# Recognition of an Spx/MgsR family regulator by an antibody Fv

The target was an Spx/MgsR family transcriptional regulator: MITIFTNPISIESLKAKEWLDESDIPYVEREYFDELVTLDEIKQMMTLTELGAEDLIAPEYLSLVKGTVANETVSLSELIDFIQEEPRLLKNPIIFDDKRLMTGFNEDEIQKFIPKEILSIEELDYFTEE

The starting Fv, with its heavy (HC) and light (LC) chains each numbered sequentially, was: VH: EVQLVQSGAEVKKPGESLKISCQAFGYILSVPYMEWIRQMPGQGLEWIGLINLIFGDANYNENFKGQATLSADKSSSTAYLQWSSLKASDTAMYFCARHRIRGGEEFYTDYWGQGTMVTVSS VL: DVVMTQTPLSLPVTPGEPASISCTSGQSPLDSNGHINRHWYLQKPGQSPKLLIYKISNRFSGVPDRFSGSGSGTDFTLKISRVEAEDVGVYFCSQSTRYSSTFGQGTKLEIK

Co-folded model of the target and the binder:
Amino acid sequence: MITIFTNPISIESLKAKEWLDESDIPYVEREYFDELVTLDEIKQMMTLTELGAEDLIAPEYLSLVKGTVANETVSLSELIDFIQEEPRLLKNPIIFDDKRLMTGFNEDEIQKFIPKEILSIEELDYFTEE
Amino acid sequence: EVQLVQSGAEVKKPGESLKISCQAFGYILSVPYMEWIRQMPGQGLEWIGLINLIFGDANYNENFKGQATLSADKSSSTAYLQWSSLKASDTAMYFCARHRIRGGEEFYTDYWGQGTMVTVSS
Amino acid sequence: DVVMTQTPLSLPVTPGEPASISCTSGQSPLDSNGHINRHWYLQKPGQSPKLLIYKISNRFSGVPDRFSGSGSGTDFTLKISRVEAEDVGVYFCSQSTRYSSTFGQGTKLEIK
């Protein structure tokens, strides 16, 4: 099941939802106003990133977060608490399932969420011939 | 060890305005929320409002909308409380305090400033 | 609008004896977990309030174990097993939401 984590409605979150709707791909929308980000959700997202929590932080706040961390030894649990205390530090949207994650909207990247049963035989032959 | 240091006591006349400050020391920006609470002499605690020190958005007690204005300077980790058109009944100790949002579900106030005494008399 | 009703408002106590303070909120707010975010503060004479108990029953750092909290959602209680002279002050119950706080009227604890 695909989850769209939105840190309120944005142009990119609307584009992502529109693309999934037009592609007839089911998803669950998670807004931090309705339900707060859980520890399990943050851990799951982090396992799908290259650099962990750093990959989830919006670029405009990354130096603030890094500056805070650099002045003290910050544990993983402290960083998670910081994210949960202020989810607006996160990229928007974050789109993930059990195997993959993307941030923001990218029309090429979002295609990785297409279920295998939708892929045509011709597309499968293309991937195997290369 | 979070430490909140407030500006000094003020003596005002009715109709004057107030601006007092609260500066956070000795912690990383792990708590972006600062709240203001006042205590009239011999009385209980009245919550005024809360401000985000990073993003500047504020939430107010409805009883104080139009009177209280919260602002913040994130470069100095300082919150400000402004109060327009003071009345004698606004004589109170004004506290700032850190509002915690822990684990997304735990909300509490843990560290308090020393208070700023504001006396409004003719 | 949440109303916190605290009883008693005045509590004279003989040193060494137990004390108990009760707090009831009126209507629970609609936010998640608002009814468990209930706290107790002590304001000693001439001082700022200090957190004693958060989330009904958790003692804050440095708080002696003679202080304990209990209760459910809208009703909760602070107990002091043996009152000491240093416990004098005003006790406030509190409820917090994600973006706000509410305080009870206060209970003045005095030594008889």
């Amino acid at each position: 099941m695909i989850t769209i984590f939105t840190n309120p409605i944005s142009i990119e979150s609307l584009k992502a939802k529109e693309w999934l709707d037009e592609s007839d791909i089911p998803y669950v929308e998670r807004e931090y106003f309705d339900e707060l980000v859980t520890l399990d959700e943050i851990k799951q997202m982090m396992t799908l990133t290259e650099l962990g929590a750093e990959d989830l932080i919006a670029p405009e706040y990354l130096s603030l977060v890094k500056g805070t961390v650099a002045n003290e030894t910050v544990s993983l649990s402290e960083l998670i608490d910081f994210i949960q205390e202020e989810p607006r530090l996160l990229k928007n949207p974050i789109i993930f399932d059990d195997k993959r994650l993307m941030t923001g909207f990218n029309e090429d990247e979002i295609q990785k969420f297409i279920p295998k049963e939708i892929l045509s035989i011709e597309e499968l032959d293309y991937f195997t011939e290369e | 060890e979070v430490q909140l240091v407030q500006s000094g006591a003020e003596v005002k006349k009715p109709g004057e305005s107030l601006k007092i400050s609260c500066q956070a020391f000795g912690y990383i920006l792990s708590v972006p929320y600062m709240e203001w609470i006042r205590q009239m002499p011999g009385q209980g605690l009245e919550w005024i409002g809360l401000i985000n020190l990073i993003f500047g958005d504020a939430n107010y007690n409805e009883n104080f909308k139009g009177q209280a204005t919260l602002s913040a300077d994130k470069s100095s980790s300082t919150a400000y409380l402004q109060w327009s058109s003071l009345k004698a009944s606004d004589t109170a100790m004004y506290f700032c305090a850190r509002h915690r949002i822990r684990g997304g579900e735990e909300f509490y106030t843990d560290y308090w400033g020393q208070g700023t005494m504001v006396t409004v008399s003719s | 609008d949440v109303v916190m009703t605290q009883t008693p408002l005045s509590l004279p106590v003989t040193p060494g004896e137990p004390a108990s303070i009760s707090c009831t909120s009126g209507q629970s707010p609609l936010d998640s977990n608002g009814h468990i975010n209930r706290h107790w503060y002590l304001q000693k004479p001439g001082q700022s309030p200090k957190l004693l108990i958060y989330k009904i029953s958790n003692r804050f750092s440095g708080v002696p174990d003679r202080f304990s909290g209990s209760g459910s959602g809208t009703d909760f209680t602070l107990k002091i097993s043996r009152v000491e002279a240093e416990d004098v002050g005003v006790y406030f119950c509190s409820q917090s939401t994600r973006y706000s706080s509410t305080f009870g009227q206060g209970t003045k604890l005095e030594i008889k």

All structures and outcomes described here were computed, and none was confirmed by experiment.

## The edge of the site, near Leu64 and Leu36

The first variant combined HC I54Q with LC S32K. HC Ile54, in CDR-H2, only grazed target Leu64, and LC Ser32, in CDR-L1, had no consistent partner. If tested, the pair would be expected to fall far behind the starting design, which remained the baseline. No reliable binding pose emerged. A polar amide may have suited the leucine poorly, but such sparse contacts did not explain so large a loss.

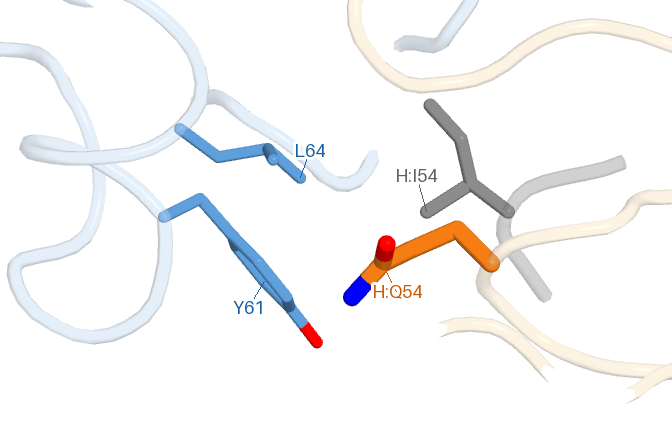
HC I54Q is shown near target Tyr61 and Leu64, with the old side chain gray, the new one orange and target residues blue. Each close-up shows one of several predicted models, with close polar atoms joined by dashes; the description keeps to bonds found in a majority of the models.

LC R98Y replaced a CDR-L3 arginine that rested against target Leu36. The interaction was predicted to lose strength against the baseline. Tyrosine hardly reached the leucine, suggesting that a rigid ring could not follow the path of arginine's flexible aliphatic stem.

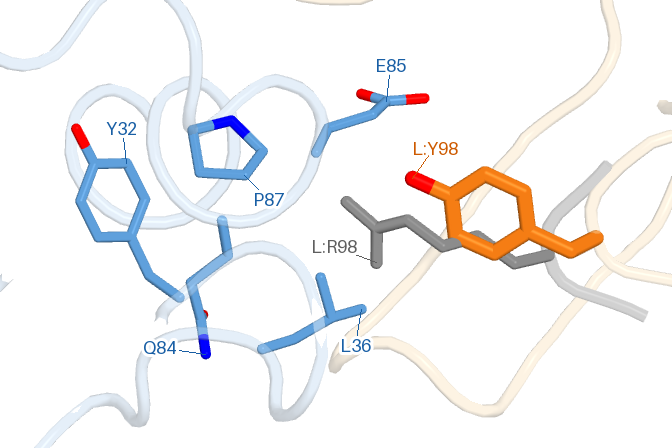
LC R98Y is shown with target Tyr32, Leu36, Gln84, Glu85 and Pro87.

## The polar stretch from Gln84 to Arg88

HC N52M and I101F were made together. Asn52, in CDR-H2, hydrogen-bonded to target Glu86, while Ile101, in CDR-H3, lay against target Glu85 and made a backbone hydrogen bond to it. Predicted affinity worsened sharply, and the Fv could not be placed with confidence. Either larger side chain might have crowded the glutamates.

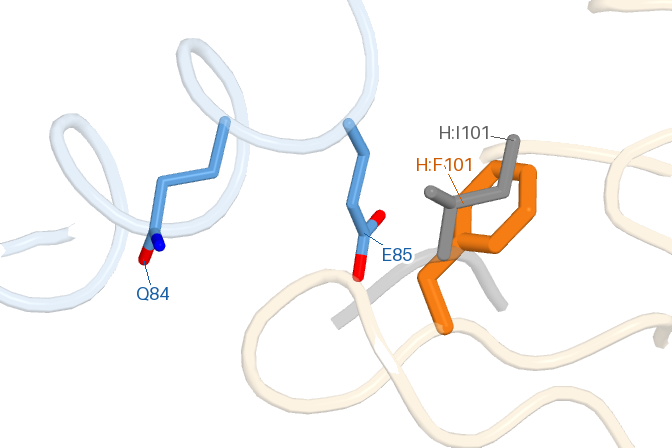
HC I101F is shown with target Gln84 and Glu85.

The next variant paired HC F55E with G103S. Phe55, in CDR-H2, nestled against target Tyr61, Glu86 and Arg88, and Gly103, in CDR-H3, made a backbone hydrogen bond to target Gln84. In a test, this variant would be expected to trail the baseline by a wide margin. Its pose was uncertain. Trading a ring for a negative charge beside Glu86 was a plausible cause, although serine could also have disturbed a backbone shape that relied on glycine.

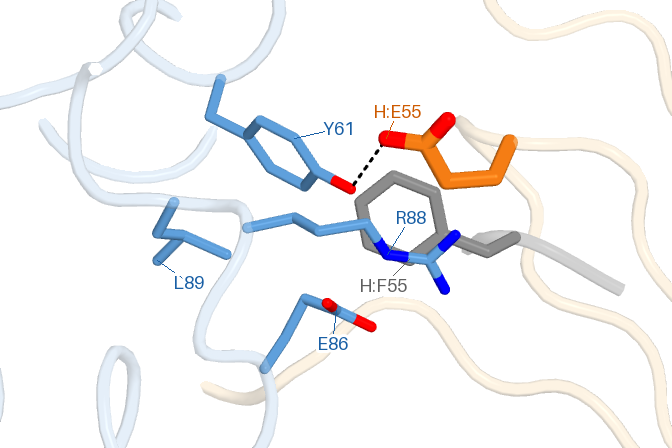
HC F55E is shown with target Tyr61, Glu86, Arg88 and Leu89.

HC Y33S and F55W altered the same phenylalanine along with a CDR-H1 tyrosine that hydrogen-bonded to target Glu86. The modelled interaction lost much of its strength, and no dependable arrangement was found. Serine was probably too short to reach the carboxylate, and tryptophan may have been too broad for its site.

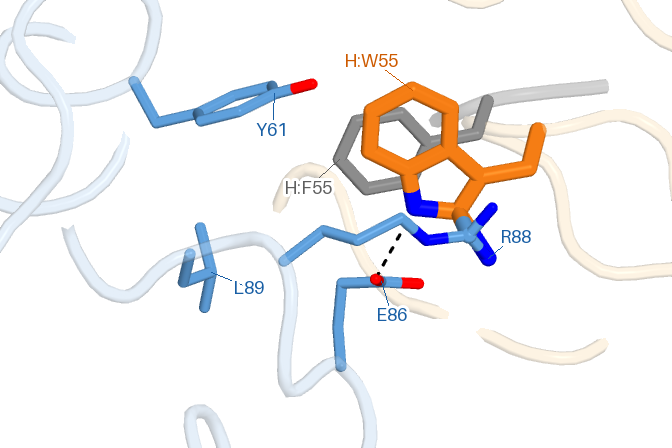
HC F55W is shown with target Tyr61, Glu86, Arg88 and Leu89.

HC D57T, made alone, replaced the CDR-H2 aspartate that formed a salt bridge with target Arg88. Computed affinity fell steeply. The new contacts could not be assigned, but a neutral threonine could not have supplied the countercharge, which pointed to the ion pair as an anchor.

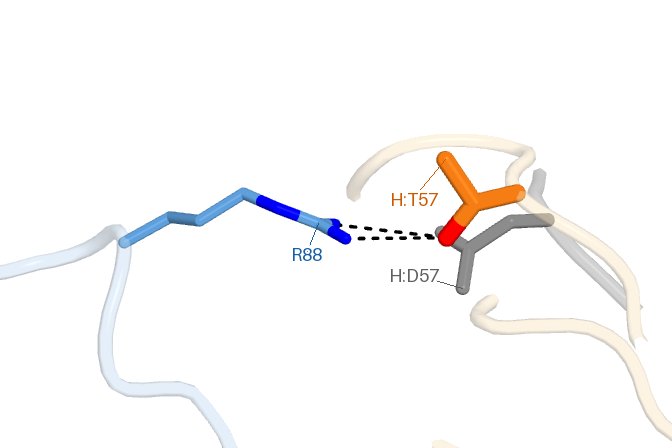
HC D57T is shown with target Arg88.

HC Y33F and I101V trimmed the hydroxyl from the tyrosine bonded to target Glu86 and a carbon from the isoleucine lying on target Glu85. If assayed, the variant would be expected to come out behind the baseline. Both new residues touched Glu85, but the hydrogen bond to Glu86 and the backbone bond to Glu85 were gone. Their loss apparently outweighed fresh contacts of HC Ile28 with target Val74 and HC Ile54 with target Phe82.

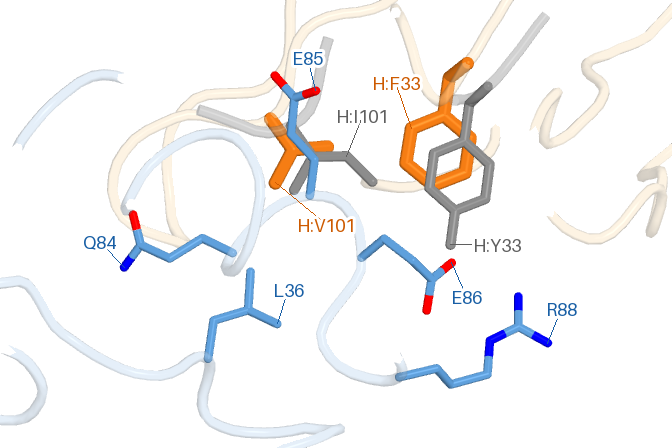
HC I101V and Y33F are shown with target Leu36, Gln84, Glu85, Glu86 and Arg88.

## The light-chain contact at Leu36

HC E105R reversed a CDR-H3 charge that had no regular target partner, while LC R98G removed the side chain resting on target Leu36. The interaction was predicted to weaken relative to the baseline, and the pose became unreliable. Lost packing would fit the earlier tyrosine result, though the charge reversal may have contributed.

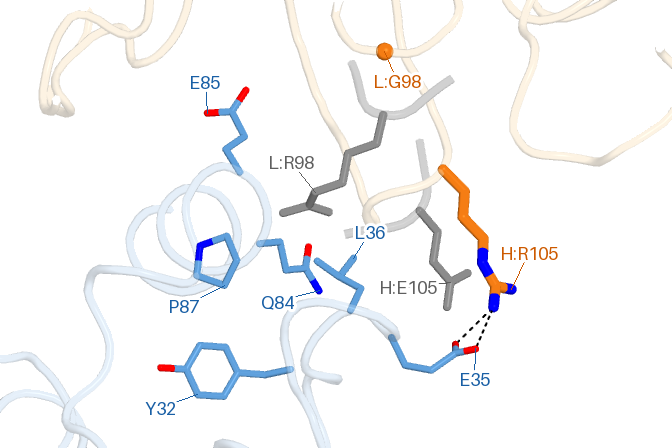
LC R98G and HC E105R are shown with target Tyr32, Glu35, Leu36, Gln84, Glu85 and Pro87.

## The surface around Tyr61, Glu86 and Arg88

HC N52E and F55W changed two neighbors of target Glu86, the asparagine hydrogen-bonded to it and the ring set against it. Predicted affinity dropped far below the baseline, leaving no trustworthy pose. Repulsion between carboxylates, the bulk of tryptophan, or both could have been responsible.

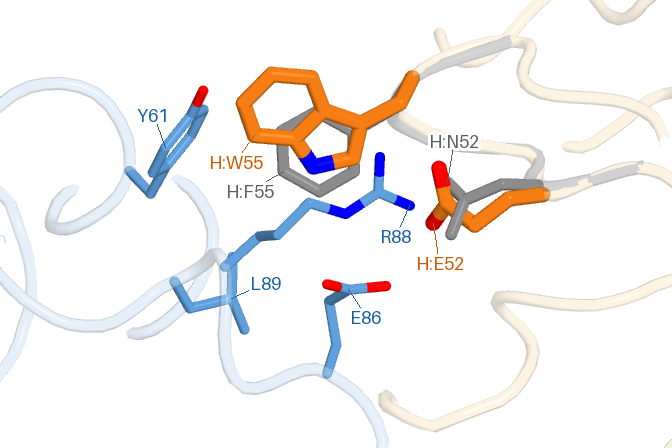
HC F55W and N52E, laid onto the earlier design's pose, are shown with target Tyr61, Glu86, Arg88 and Leu89.

HC D57W put an aromatic side chain in place of the aspartate paired with target Arg88. On testing, it would be expected to finish far behind the baseline. Tryptophan can stack against arginine, but no settled complex emerged. Similar results with two very different neutral residues suggested that the charge itself mattered.

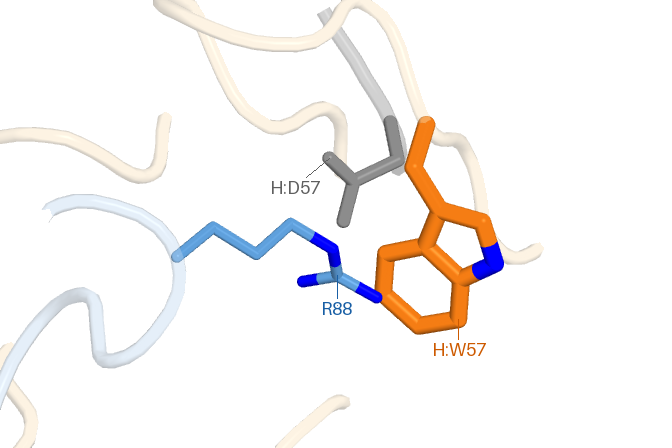
HC D57W is shown with target Arg88.

HC S30F accompanied F55T. Ser30, in CDR-H1, brushed target Phe82 and Glu85, while Phe55 met target Tyr61, Glu86 and Arg88. The computed interaction was far weaker than the baseline's, and its geometry was unresolved. Threonine probably covered too little of the ring's site, although the effect of the added bulk at position 30 could not be separated.

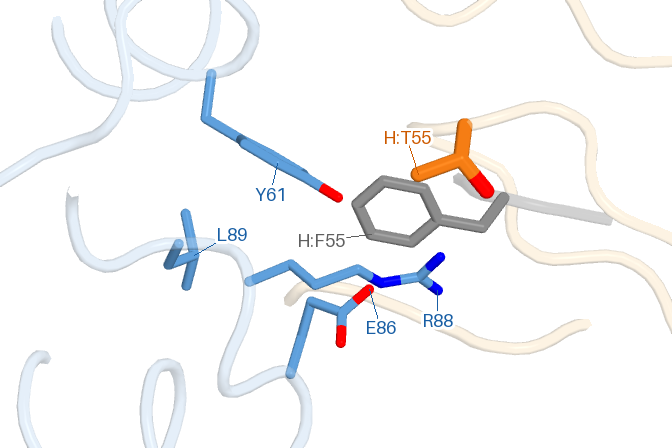
HC F55T is shown with target Tyr61, Glu86, Arg88 and Leu89.

HC F55L and LC R98I introduced branched aliphatic residues in place of that same ring and of the arginine on target Leu36. Modelled affinity worsened greatly, again without a credible pose. Hydrophobicity alone appeared insufficient at one or both sites.

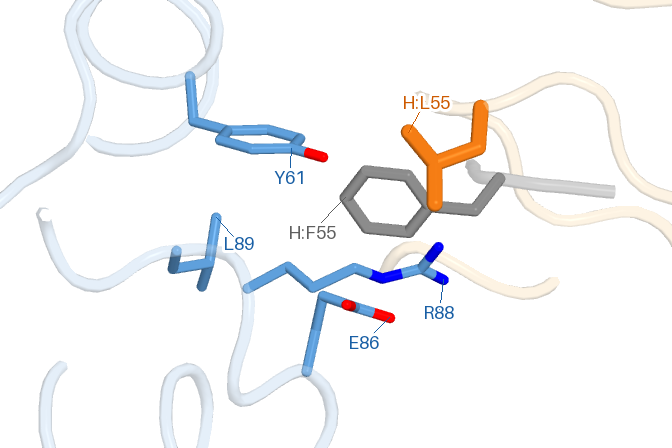
HC F55L is shown with target Tyr61, Glu86, Arg88 and Leu89.

## The acidic helix face at Asp81 and Glu85

HC I101L and R102K changed adjacent CDR-H3 residues. Ile101 met target Glu85 through packing and a backbone hydrogen bond, and Arg102 formed a salt bridge with target Asp81. If tested, the pair would be expected to come out ahead, and it became the new baseline. Leucine still lay on Glu85, though without the backbone bond, and lysine kept the salt bridge. These contacts did not explain the gain.

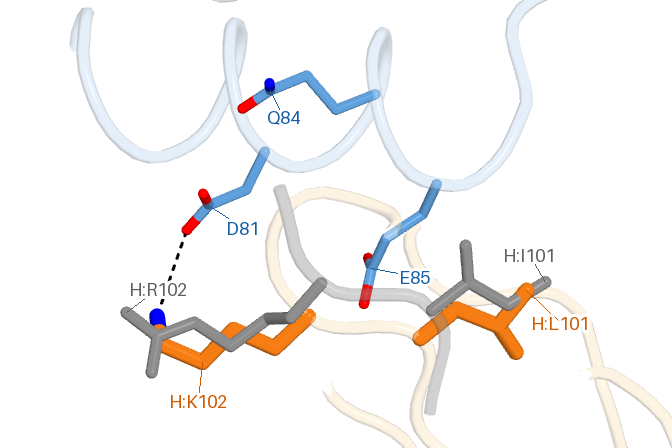
HC I101L and R102K are shown with target Asp81, Gln84 and Glu85.

## The surface around Leu64 and Phe82

HC S30P replaced a serine that, in this baseline, only skimmed target Phe82. The interaction was predicted to gain strength, and the replacement was carried forward. Proline settled against target Leu64 and Phe82, while HC Ile28 and Leu29 both reached target Val74. Its ring probably supplied compact nonpolar surface and may have held CDR-H1 in a shape suited to this hydrophobic patch.

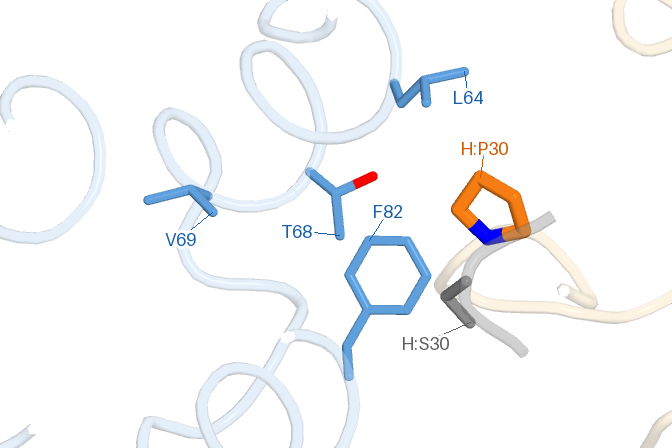
HC S30P is shown with target Leu64, Thr68, Val69 and Phe82.

HC P32L was then combined with N52S. Pro32, in CDR-H1, contacted target Phe82 and Glu85, and Asn52 still hydrogen-bonded to target Glu86. Predicted affinity improved over the baseline, and both replacements were kept. Leucine retained proline's partners and added Glu86, whereas serine gave up the hydrogen bond and only lightly touched target Glu86 and Arg88. That bond was thus dispensable in this setting. The smaller residue may have made room for the larger, but neither was examined alone.

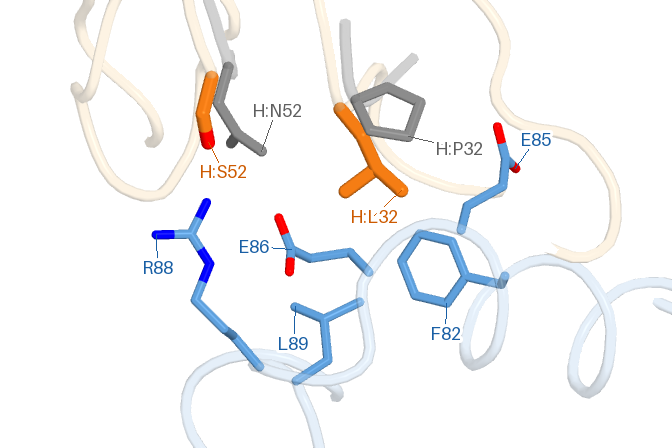
HC P32L and N52S are shown with target Phe82, Glu85, Glu86, Arg88 and Leu89.

## The interface as a whole

The best design carried HC S30P, P32L, N52S, I101L and R102K and was predicted to bind far better than the start: VH: EVQLVQSGAEVKKPGESLKISCQAFGYILPVLYMEWIRQMPGQGLEWIGLISLIFGDANYNENFKGQATLSADKSSSTAYLQWSSLKASDTAMYFCARHRLKGGEEFYTDYWGQGTMVTVSS VL: DVVMTQTPLSLPVTPGEPASISCTSGQSPLDSNGHINRHWYLQKPGQSPKLLIYKISNRFSGVPDRFSGSGSGTDFTLKISRVEAEDVGVYFCSQSTRYSSTFGQGTKLEIK

In its confidently modelled complex, HC Leu29 lay among target Val65, Val74, Glu78 and Phe82. HC Tyr27 leaned on target Lys66, whose backbone hydrogen-bonded to that of HC Ile28. HC Leu101 had recovered the backbone bond to target Glu85, while HC Lys102 touched target Asp81 without a clear salt bridge.

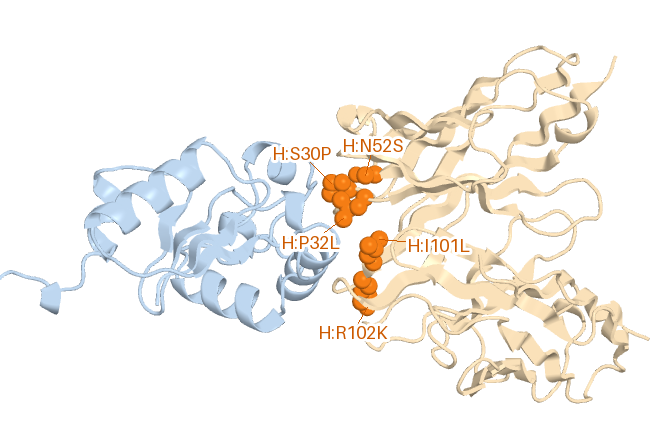
The final complex is shown with the target pale blue, the Fv pale orange and side chains that differ from the start as orange spheres.

The predictions favored nonpolar packing beside a set of polar anchors. The target's hydrophobic patch around Leu64, Val74 and Phe82 was best covered by HC Leu29, Pro30 and Leu32, the last introduced alongside a small serine at HC 52. Target Arg88 called for a negative charge at HC 57, the clearest requirement. The favored design also offered the HC Tyr33 hydroxyl to target Glu86, HC Leu101 and the never-varied Arg100 to target Glu85, and a basic residue at HC 102 to target Asp81. It kept HC Ile54 and Phe55 against target Tyr61, and LC Arg98 against target Leu36.

The predictions argued directly against neutral residues at HC 57 and tyrosine at LC 98. On the weaker evidence of paired replacements, they also disfavored replacing HC Phe55, removing the HC Tyr33 hydroxyl, lengthening the side chain at HC 52, and placing an aromatic ring at HC 30 or 101.